# Shaping an antibody interface against TorS

The target was the sensor protein TorS from Oceanospirillales, and the sequence used may be a single domain of it. The site lay across its helices and mixed hydrophobic side chains with polar and charged ones.

Target sequence: MEPVDFSVLDEFKELMGDEGEDEVRDLVALYLEDGPVQLEAMRSSLSSGDVETLKRAAHSFKSSCGNIGAIRLQGTCSELEQKAASGELGADCQTLITQAESSFAEVKAALGSYLAS

Starting antibody Fv: VH: DVQLQESGPSLVKPSQTLSLTCSVTGDDVDDIFSSWIRKFPGNRLEYMGFVVFLGITHYNPSLKSRISITRDTSKNQYYLDLNSVTTEDTATYYCANGLPAYWGQGTLVTVSA VL: DIVLTQSPATLSVTPGNSVSLSCRASQSISNKLHWYQQKSHESPRLLIKYASELASGIPSRFSGSGSGTDFTLSINSVETEDFGMYFCQQLYTASLTFGGGTKLEIK

Structure prediction before any mutation:
């Protein structure tokens, strides 16, 4: 089971032509910079009971994951956003954040391999 | 499904900046391209440019000195700023997603003294 | 910039008959061409992706063909709801461009 659907990045690379390799590298770099920021915001906001920050971070990372092709991680962020929106900040949210962190590590590795090929 | 809605002024004076907002709603919004297209009187379509999520942009060369497209990832919104407008910028402006697959309803902007 | 030339500018047809609309690119664009329909007072609708792939929800009477510089949108047995404007659009480069359109109207 693939952590990233690369058809999205392949289409972007093709559209950008001769600069496609460099543009994909820049996009992936920005995504990999954003991921830890959003995951930390999720973790700290759950710990402090900050519903709005948790919801915002989950929503933002859900969008970025969908746009990079990280569909499973996107789904985890979607579940987390729904839990936050309903005020359910219990152990399920802790579990989802841990799952998101694990999935992000897999996505990072897959994106690294994609760029090397 | 994805819904896009343009908002902003319908009348702008020459030499001013035209500023529009696109609000994106709906399930499963995951296309990386956020675009602005306009349709002139006479049915000519012009692709104005796009922003990729996280801020990488590409603009139509004819507009490059005047156009800015930006995105706020936390709000599901993106924006068009077109500087120094003239009456020739009168058009229906569409925001669109997916190069494009989904189009907004369009908003008519008239540039008139 | 890649120029797309659509012909004819206007095409009059009796419902039930079939038509073909042409789009010619100023350079080869492989299969990187989309077709859109725009009816009066509506937003454009994607019909055909990548020269020949029918977009989701589009009736099978629409089809696309071509590669390189010459592309055709075909409509078998035109229905009254098909009248309106048709545009081709290239996505071979990030400087995306549209054709000038073909107006399909009732004869």
């Amino acid at each position: 089971m693939e952590p990233v659907d690369f058809s999205v990045l392949d289409e972007f690379k093709e559209l950008m032509g001769d600069e496609g390799e460099d543009e994909v590298r820049d996009l992936v770099a920005l995504y990999l910079e954003d991921g830890p920021v959003q995951l930390e915001a999720m973790r700290s906001s759950l710990s402090s009971g900050d519903v709005e920050t948790l919801k915002r971070a989950a929503h933002s990372f859900k969008s970025s994951c969908g746009n990079i092709g990280a569909i499973r991680l996107q789904g985890t962020c979607s579940e987390l956003e729904q839990k936050a929106a309903s005020g359910e900040l219990g152990a399920d949210c802790q579990t989802l954040i841990t799952q998101a962190e694990s999935s992000f590590a897999e996505v990072k590795a897959a994106l690294g391999s994609y760029l090397a090929s | 499904d994805v819904q896009l809605q343009e908002s902003g002024p319908s009348l702008v004076k020459p030499s001013q900046t035209l500023s529009l907002t696109c609000s994106v709603t709906g399930d499963d919004v995951d296309d990386i391209f956020s675009s602005w297209i306009r349709k002139f009187p006479g049915n000519r379509l012009e692709y104005m440019g796009f922003v990729v999520f996280l801020g990488i942009t590409h603009y139509n060369p004819s507009l490059k000195s005047r156009i800015s497209i930006t995105r706020d990832t936390s709000k599901n919104q993106y924006y068009l700023d077109l500087n120094s407008v003239t009456t020739e910028d009168t058009a229906t402006y569409y925001c669109a997603n997916g190069l494009p697959a989904y189009w907004g309803q369009g908003t008519l902007v008239t540039v008139s003294a | 910039d890649i120029v797309l030339t659509q012909s004819p500018a206007t095409l009059s047809v009796t419902p039930g008959n079939s038509v073909s609309l042409s789009c010619r690119a100023s350079q080869s664009i492989s299969n990187k061409l989309h077709w859109y329909q725009q009816k009066s007072h509506e937003s454009p609708r994607l019909l055909i992706k990548y020269a020949s792939e029918l977009a989701s929800g589009i009736p099978s009477r629409f089809s696309g063909s071509g590669s390189g510089t010459d592309f055709t949108l075909s409509i078998n047995s035109v229905e009254t709801e098909d009248f309106g404007m048709y545009f081709c659009q290239q996505l071979y480069t990030a400087s995306l461009t549209f054709g000038g359109g073909t107006k399909l109207e009732i004869k």

Numbering runs sequentially along each chain rather than following an antibody scheme. Antibody residues are marked heavy or light, and unmarked residues belong to the target. All structures and binding effects here were predicted by computation, and none was measured.

In the starting model, CDR-H1 lay against V8, F12, L15, G66 and N67, while CDR-H2 reached a surface that included L27, L30 and Y31. The light chain contributed a salt bridge to E14 and a backbone hydrogen bond to L15. Each design was built on the best one so far, called the baseline, and compared with it.

## 1. Heavy I56→L

Carrying heavy I56→L, the antibody was predicted to attach about as firmly as before. In CDR-H2, isoleucine had rested against D26, L27 and L30, and leucine kept all but L27. Heavy F50 also traded L15 for M16. These similar hydrophobic side chains probably filled the space about equally well, and the starting design remained the baseline.

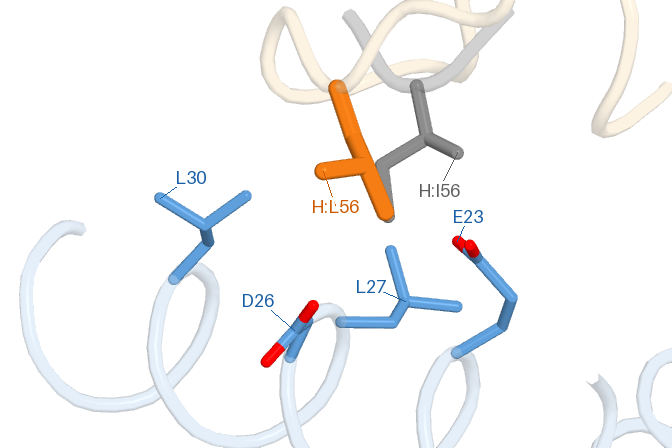
Heavy I56→L near E23, D26, L27 and L30, with the old side chain gray, the new one orange and target residues blue. In every panel, a dashed line is a polar contact in that particular model; the description keeps to bonds found in a majority of the models.

## 2. Light L91→I

Light L91→I made little difference to predicted binding. Either side chain at this CDR-L3 position only grazed L15, so there was probably little to gain or lose. Light A94 picked up a contact with M16, but the substitution was not kept.

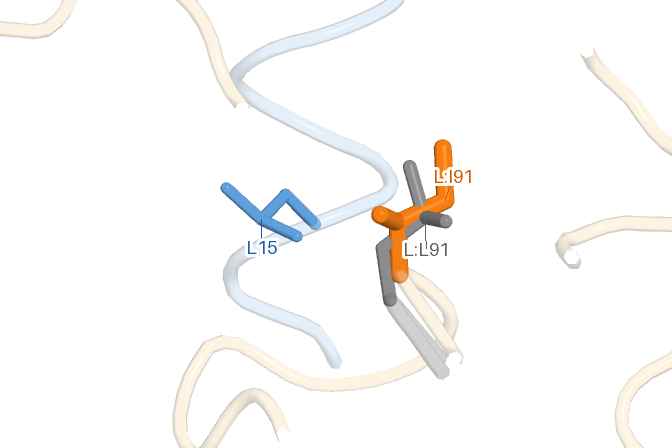
Light L91→I beside L15.

## 3. Heavy D30→R, light L91→P and light Y92→F

With heavy D30→R, light L91→P and light Y92→F, predicted affinity came out far behind the baseline. Heavy D30 in CDR-H1 had touched G66, while the CDR-L3 residues had skimmed L15 and, for light Y92, E14. The variant could not be placed reliably, so its contacts offered no explanation. Charge reversal or a loop constrained by proline may have contributed. The design was dropped.

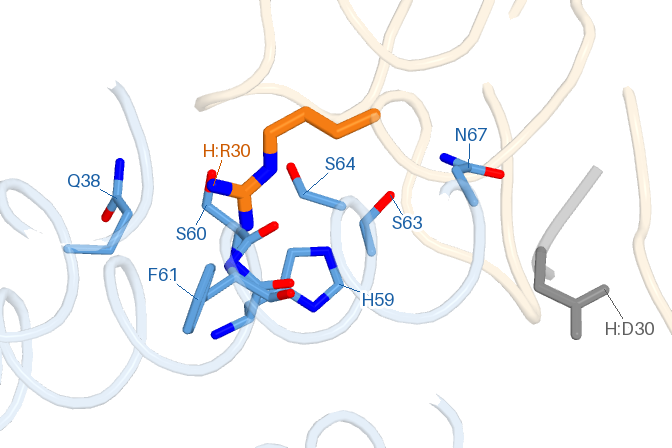
Heavy D30→R near H59, S60, S63, S64 and N67, with the variant laid onto the earlier design's pose.

## 4. Heavy D31→N, heavy I32→H and heavy F33→D

The expectation from modelling was that heavy D31→N, heavy I32→H and heavy F33→D greatly weakened binding. This CDR-H1 stretch had covered V8, F12 and L15 and hydrogen-bonded to N67 through its backbone. No dependable pose emerged afterwards. Polar and charged groups would plausibly suit that hydrophobic patch poorly, though no single substitution could be blamed. None was retained.

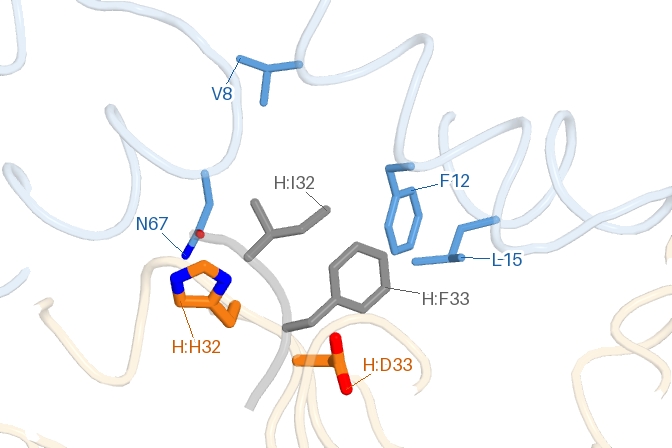
Heavy I32→H and heavy F33→D with V8, F12, L15 and N67.

## 5. Heavy F33→Y

With heavy F33→Y, the antibody was predicted to attach more firmly. Both rings lay against F12 and L15, so the contacts did not explain the gain. Tyrosine preserves the aromatic surface and adds a hydroxyl, which may have suited the boundary between that patch and water. This design became the baseline.

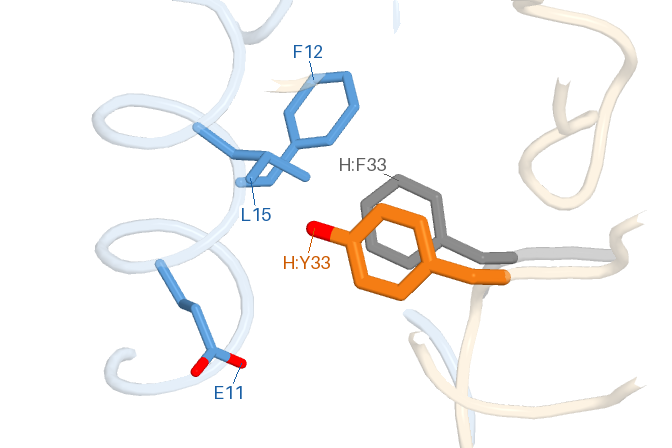
Heavy F33→Y beside E11, F12 and L15.

## 6. Heavy D31→Q and heavy F50→I

Heavy D31→Q with heavy F50→I made predicted binding weaker. In the new baseline, heavy D31 only brushed N67, whereas glutamine hydrogen-bonded to S63. In CDR-H2, heavy F50 had covered L15 and M16, but isoleucine reached only L15. The pose shifted, giving heavy D30 hydrogen bonds to S63 and N67 while drawing heavy F53 off S64 and I68. The added hydrogen bonds apparently did not repay the lost packing, and both substitutions were discarded.

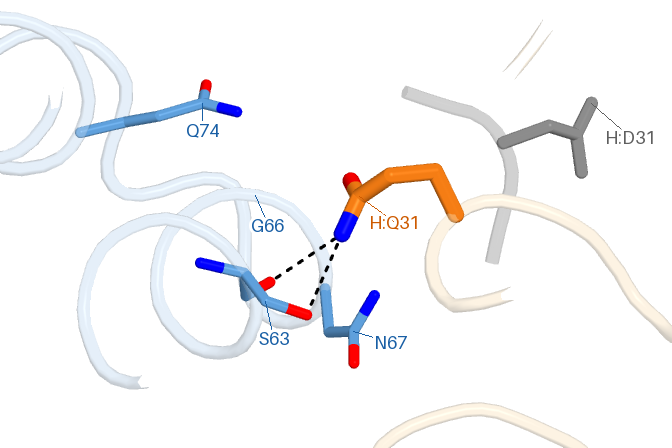
Heavy D31→Q with S63, G66, N67 and Q74.

## 7. Heavy D30→N

The computed affinity of the heavy D30→N variant came out roughly even with the baseline. Aspartate had no persistent contact in that model, while asparagine touched G66 and hydrogen-bonded to Q74. An exposed hydrogen bond often just replaces one made to water, which may explain the lack of benefit. The baseline stood.

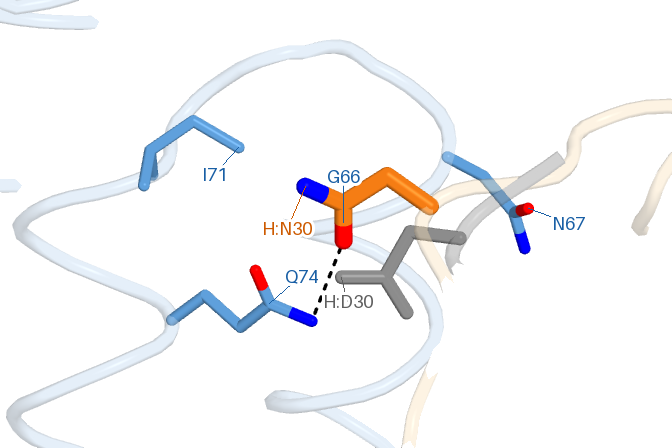
Heavy D30→N near G66, N67, I71 and Q74.

## 8. Heavy D30→E, heavy Y33→D and light T93→K

Modelling suggested that heavy D30→E, heavy Y33→D and light T93→K weakened binding sharply. Aspartate lost the tyrosine's hold on F12 and L15, heavy position 30 stayed out of contact, and the CDR-L3 lysine only skimmed E14, L15 and G17. The antibody shifted, gaining hydrogen bonds to H59 and S60 but losing CDR-H2 packing against F12, L15 and I68. As in design 4, removing the ring was a plausible but unisolated cause. The design was set aside.

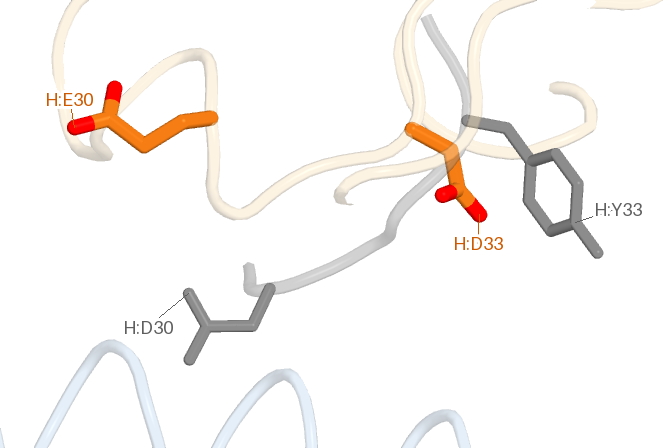
Heavy Y33→D and heavy D30→E, with the old binder laid onto the new pose and no target residue close enough to draw.

## 9. Heavy F50→S, heavy L99→E and light K32→E

Carrying heavy F50→S, heavy L99→E and light K32→E, the antibody was predicted to attach far less firmly. Heavy F50 had covered L15 and M16, heavy L99 in CDR-H3 had met L15, and light K32 in CDR-L1 had formed the salt bridge with E14. The new pose was too uncertain to interpret. Reduced hydrophobic cover and repulsion from E14 were both reasonable suspects, and nothing was carried forward.

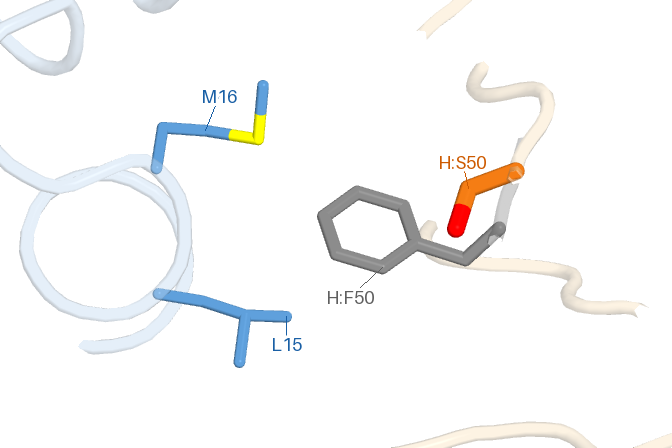
Heavy F50→S with L15 and M16.

## 10. Heavy V29→S, heavy I32→M and heavy I56→L

Together, heavy V29→S, heavy I32→M and heavy I56→L made predicted binding stronger. Serine grazed Q74, where valine had made no lasting contact. Heavy I32 had touched only N67 in the baseline, and the longer, flexible methionine also reached F12. Leucine added F12 to the contacts with D26, L27 and L30, although heavy V52 lost F12. Heavy F53 exchanged packing against L27 and N67 for S60 and S63, plus a backbone hydrogen bond to N67.

A closer fit around F12 may have helped, but heavy I56→L alone had been neutral in design 1, and the credit could not be divided. All three substitutions entered the baseline.

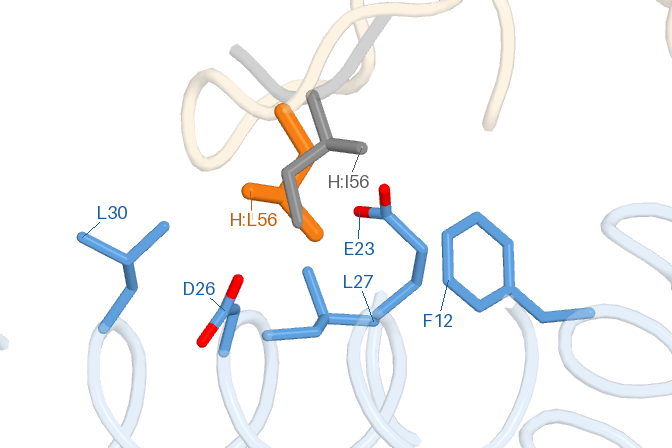
Heavy I56→L with F12, E23, D26, L27 and L30.

## 11. Heavy L54→N

The predicted affinity of the heavy L54→N variant fell far behind the baseline. This CDR-H2 leucine had nestled among L27, L30, Y31, D34, S64 and N67, with its backbone hydrogen-bonded to N67. Asparagine retained only L27. The pose moved, and although some contacts formed elsewhere, heavy F53 left S60, S63 and S64. Because the substitution came alone, it was good evidence that this pocket favored hydrophobic bulk over a polar amide. Leucine stayed.

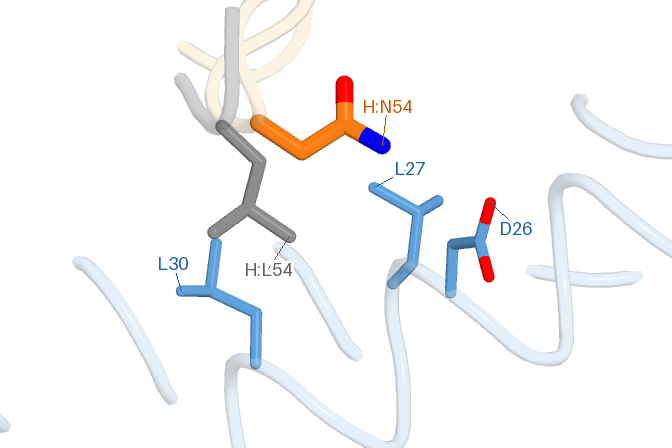
Heavy L54→N near D26, L27 and L30, with the old binder laid onto the new pose.

## 12. Light T93→M

Light T93→M was expected to leave binding essentially unchanged. Methionine, like threonine, merely brushed L15, and heavy L99 lost its contact with that residue. The longer side chain apparently found nothing more to bury, and it was not adopted.

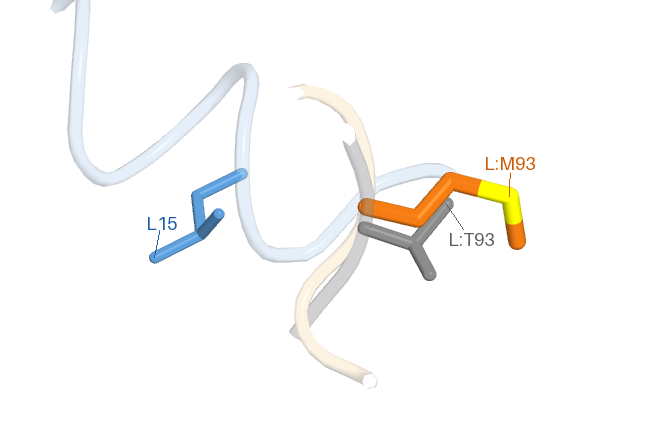
Light T93→M beside L15.

## 13. Heavy S29→Y, heavy M32→Q and light A94→L

With heavy S29→Y, heavy M32→Q and light A94→L, the antibody was predicted to hold on less firmly. Tyrosine replaced a glancing contact at Q74 with packing and a hydrogen bond at H59. Glutamine hydrogen-bonded to G66 and N67 but gave up methionine's contact with F12. In CDR-L3, leucine lay against L15 and M16 without alanine's backbone hydrogen bond to L15. Those losses may have outweighed the new contacts, and the baseline was retained.

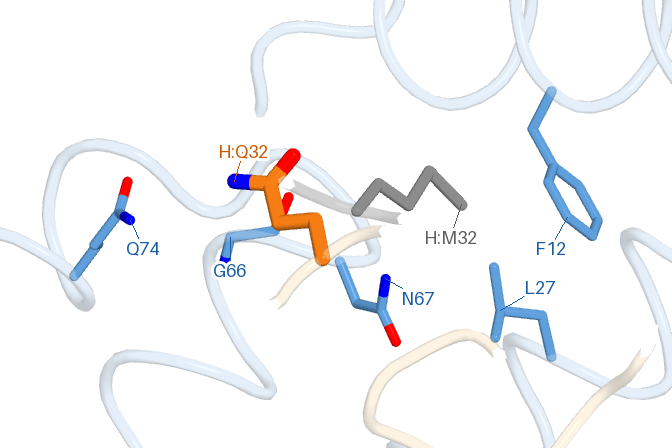
Heavy M32→Q with F12, L27, G66, N67 and Q74.

## 14. Heavy H58→F and light S95→N

Heavy H58→F with light S95→N made modelled binding stronger. In CDR-H2, both histidine and phenylalanine rested against M16, while neither residue at light position 95 engaged the target consistently. The contacts therefore left the gain unexplained. A less polar ring may have suited the methionine better, though an indirect effect through CDR-L3 remained possible. Both substitutions were carried forward.

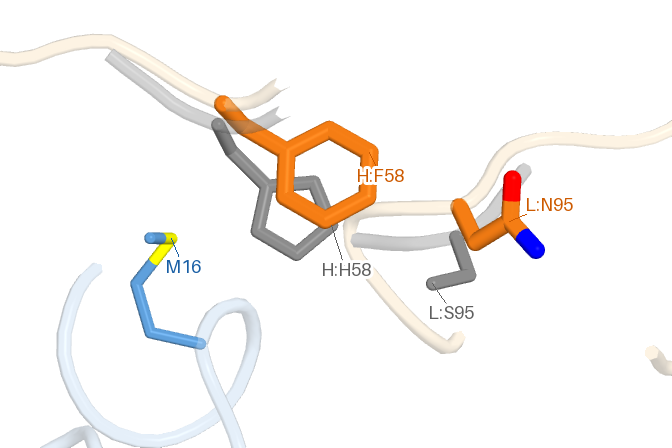
Heavy H58→F and light S95→N, shown with M16.

## 15. Heavy L56→V, light L91→D and light L96→V

With heavy L56→V, light L91→D and light L96→V, computed affinity came out ahead of the baseline. The smaller heavy V56 kept F12 and L27 but released D26 and L30, and heavy F50 gained M16. In CDR-L3, light position 91 still only grazed L15, and light position 96 still had no steady partner. Smaller side chains may have let the loops settle, but the contacts gave no clear cause. This design became the baseline.

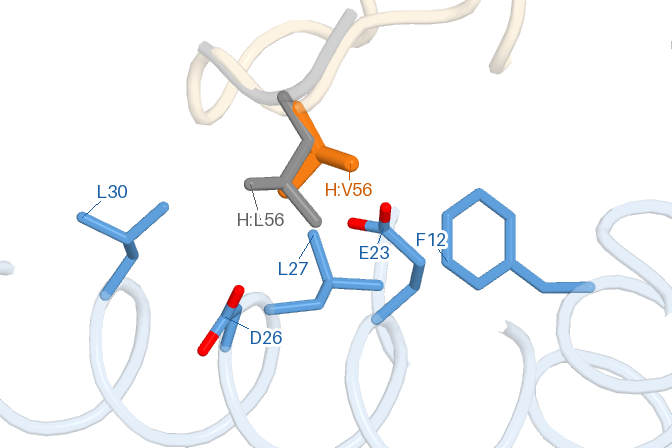
Heavy L56→V with F12, E23, D26, L27 and L30.

## 16. Heavy D28→S, heavy D30→V and heavy L54→Q

The prediction was that heavy D28→S, heavy D30→V and heavy L54→Q weakened binding greatly. Serine lost faint contacts with H59 and S63, and valine lost the hydrogen bond that heavy D30 by now made to Q74. Glutamine kept L27 and L30 and hydrogen-bonded to S64, but no longer met Y31, D34 or N67. This echoed the polar amide of design 11, although the CDR-H1 changes may have shared the cost. The design was rejected.

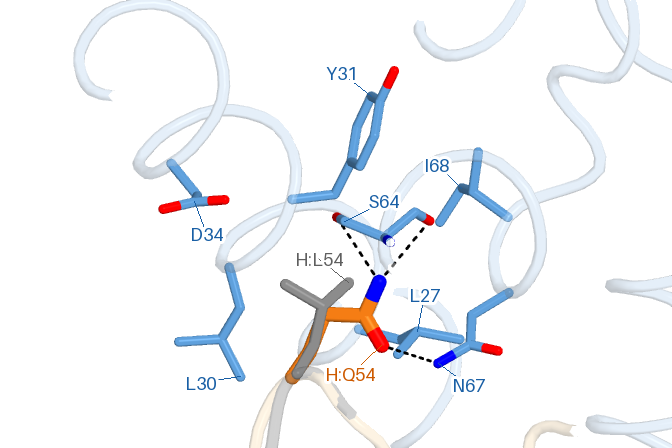
Heavy L54→Q among L27, L30, Y31, D34, S64, N67 and I68.

## 17. Heavy D28→S, heavy V52→N and heavy F53→L

Carrying heavy D28→S, heavy V52→N and heavy F53→L, the antibody was expected to attach much less firmly. Serine remained peripheral near H59, and asparagine only brushed L27 and N67, where valine had packed against N67. Leucine kept S63 and S64 but lost S60 and the backbone hydrogen bond to N67. Heavy L54 lost its own bond to N67, heavy M32 left F12, and heavy F50 left L15. Such widespread losses suggested a poorly seated CDR-H2, and the baseline stood.

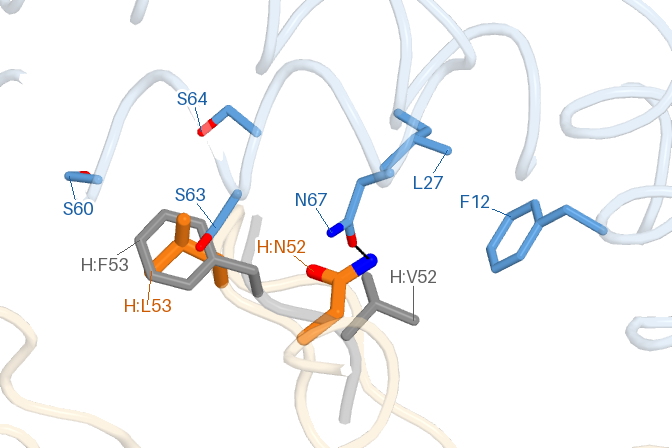
Heavy F53→L and heavy V52→N with F12, L27, S60, S63, S64 and N67.

## 18. Heavy D30→E, heavy F50→K and light T93→H

Heavy D30→E, heavy F50→K and light T93→H made predicted binding far weaker. Heavy D30 had bonded to Q74, heavy F50 had covered F12, L15 and M16, and light T93 had skimmed L15. No trustworthy pose was available to show the new contacts. Placing a charge against the hydrophobic patch seemed the likeliest problem, although lysine was not tested alone. The substitutions were dropped.

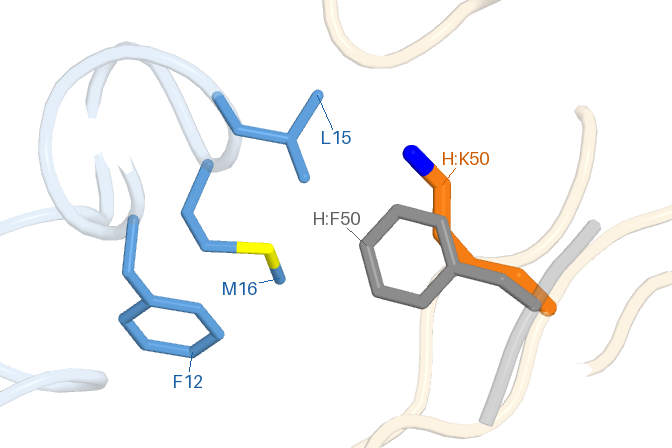
Heavy F50→K with F12, L15 and M16.

## The best design and what TorS favored

Design 15 was the best overall, with a confidently modelled interface and predicted binding far better than at the start. It combined heavy V29→S, heavy I32→M, heavy F33→Y, heavy I56→V and heavy H58→F with light L91→D, light S95→N and light L96→V.

Final sequence: VH: DVQLQESGPSLVKPSQTLSLTCSVTGDDSDDMYSSWIRKFPGNRLEYMGFVVFLGVTFYNPSLKSRISITRDTSKNQYYLDLNSVTTEDTATYYCANGLPAYWGQGTLVTVSA VL: DIVLTQSPATLSVTPGNSVSLSCRASQSISNKLHWYQQKSHESPRLLIKYASELASGIPSRFSGSGSGTDFTLSINSVETEDFGMYFCQQDYTANVTFGGGTKLEIK

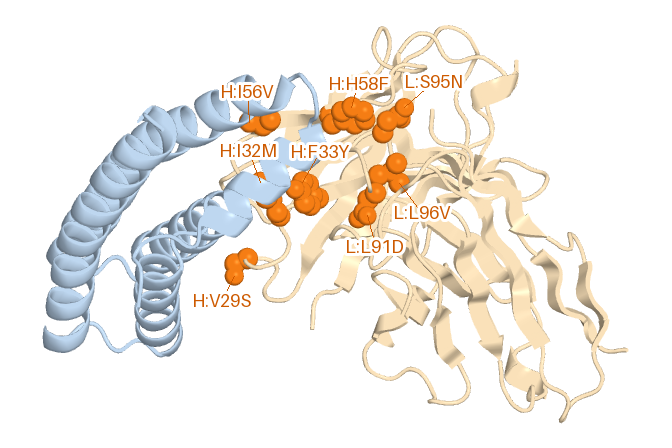
The whole final complex, with the target pale blue, the antibody pale orange and side chains that differ from the start as orange spheres.

The predictions favored hydrophobic cover over F12, L15 and M16, supplied by methionine at heavy 32 and aromatic rings at heavy 33, 50 and 58. Tyrosine at heavy 33 was the only improvement isolated by a single substitution. They also favored leucine at heavy 54 in the pocket by L27, L30 and Y31, flanked by heavy F53 and compact aliphatic residues at heavy 52 and 56.

Polar contacts framed this core. The backbones of heavy F53 and heavy L54 bonded to N67, and that of light A94 to L15, while heavy D27 paired with K62 and heavy D30 with Q74. Light positions 91 and 93 tolerated some variation.

The predictions argued most directly against a polar amide at heavy 54. Combined substitutions also warned against charge at heavy 33 or 50, losing the rings at heavy 50 or 53, and trading hydrophobic packing for extra hydrogen bonds at the rim.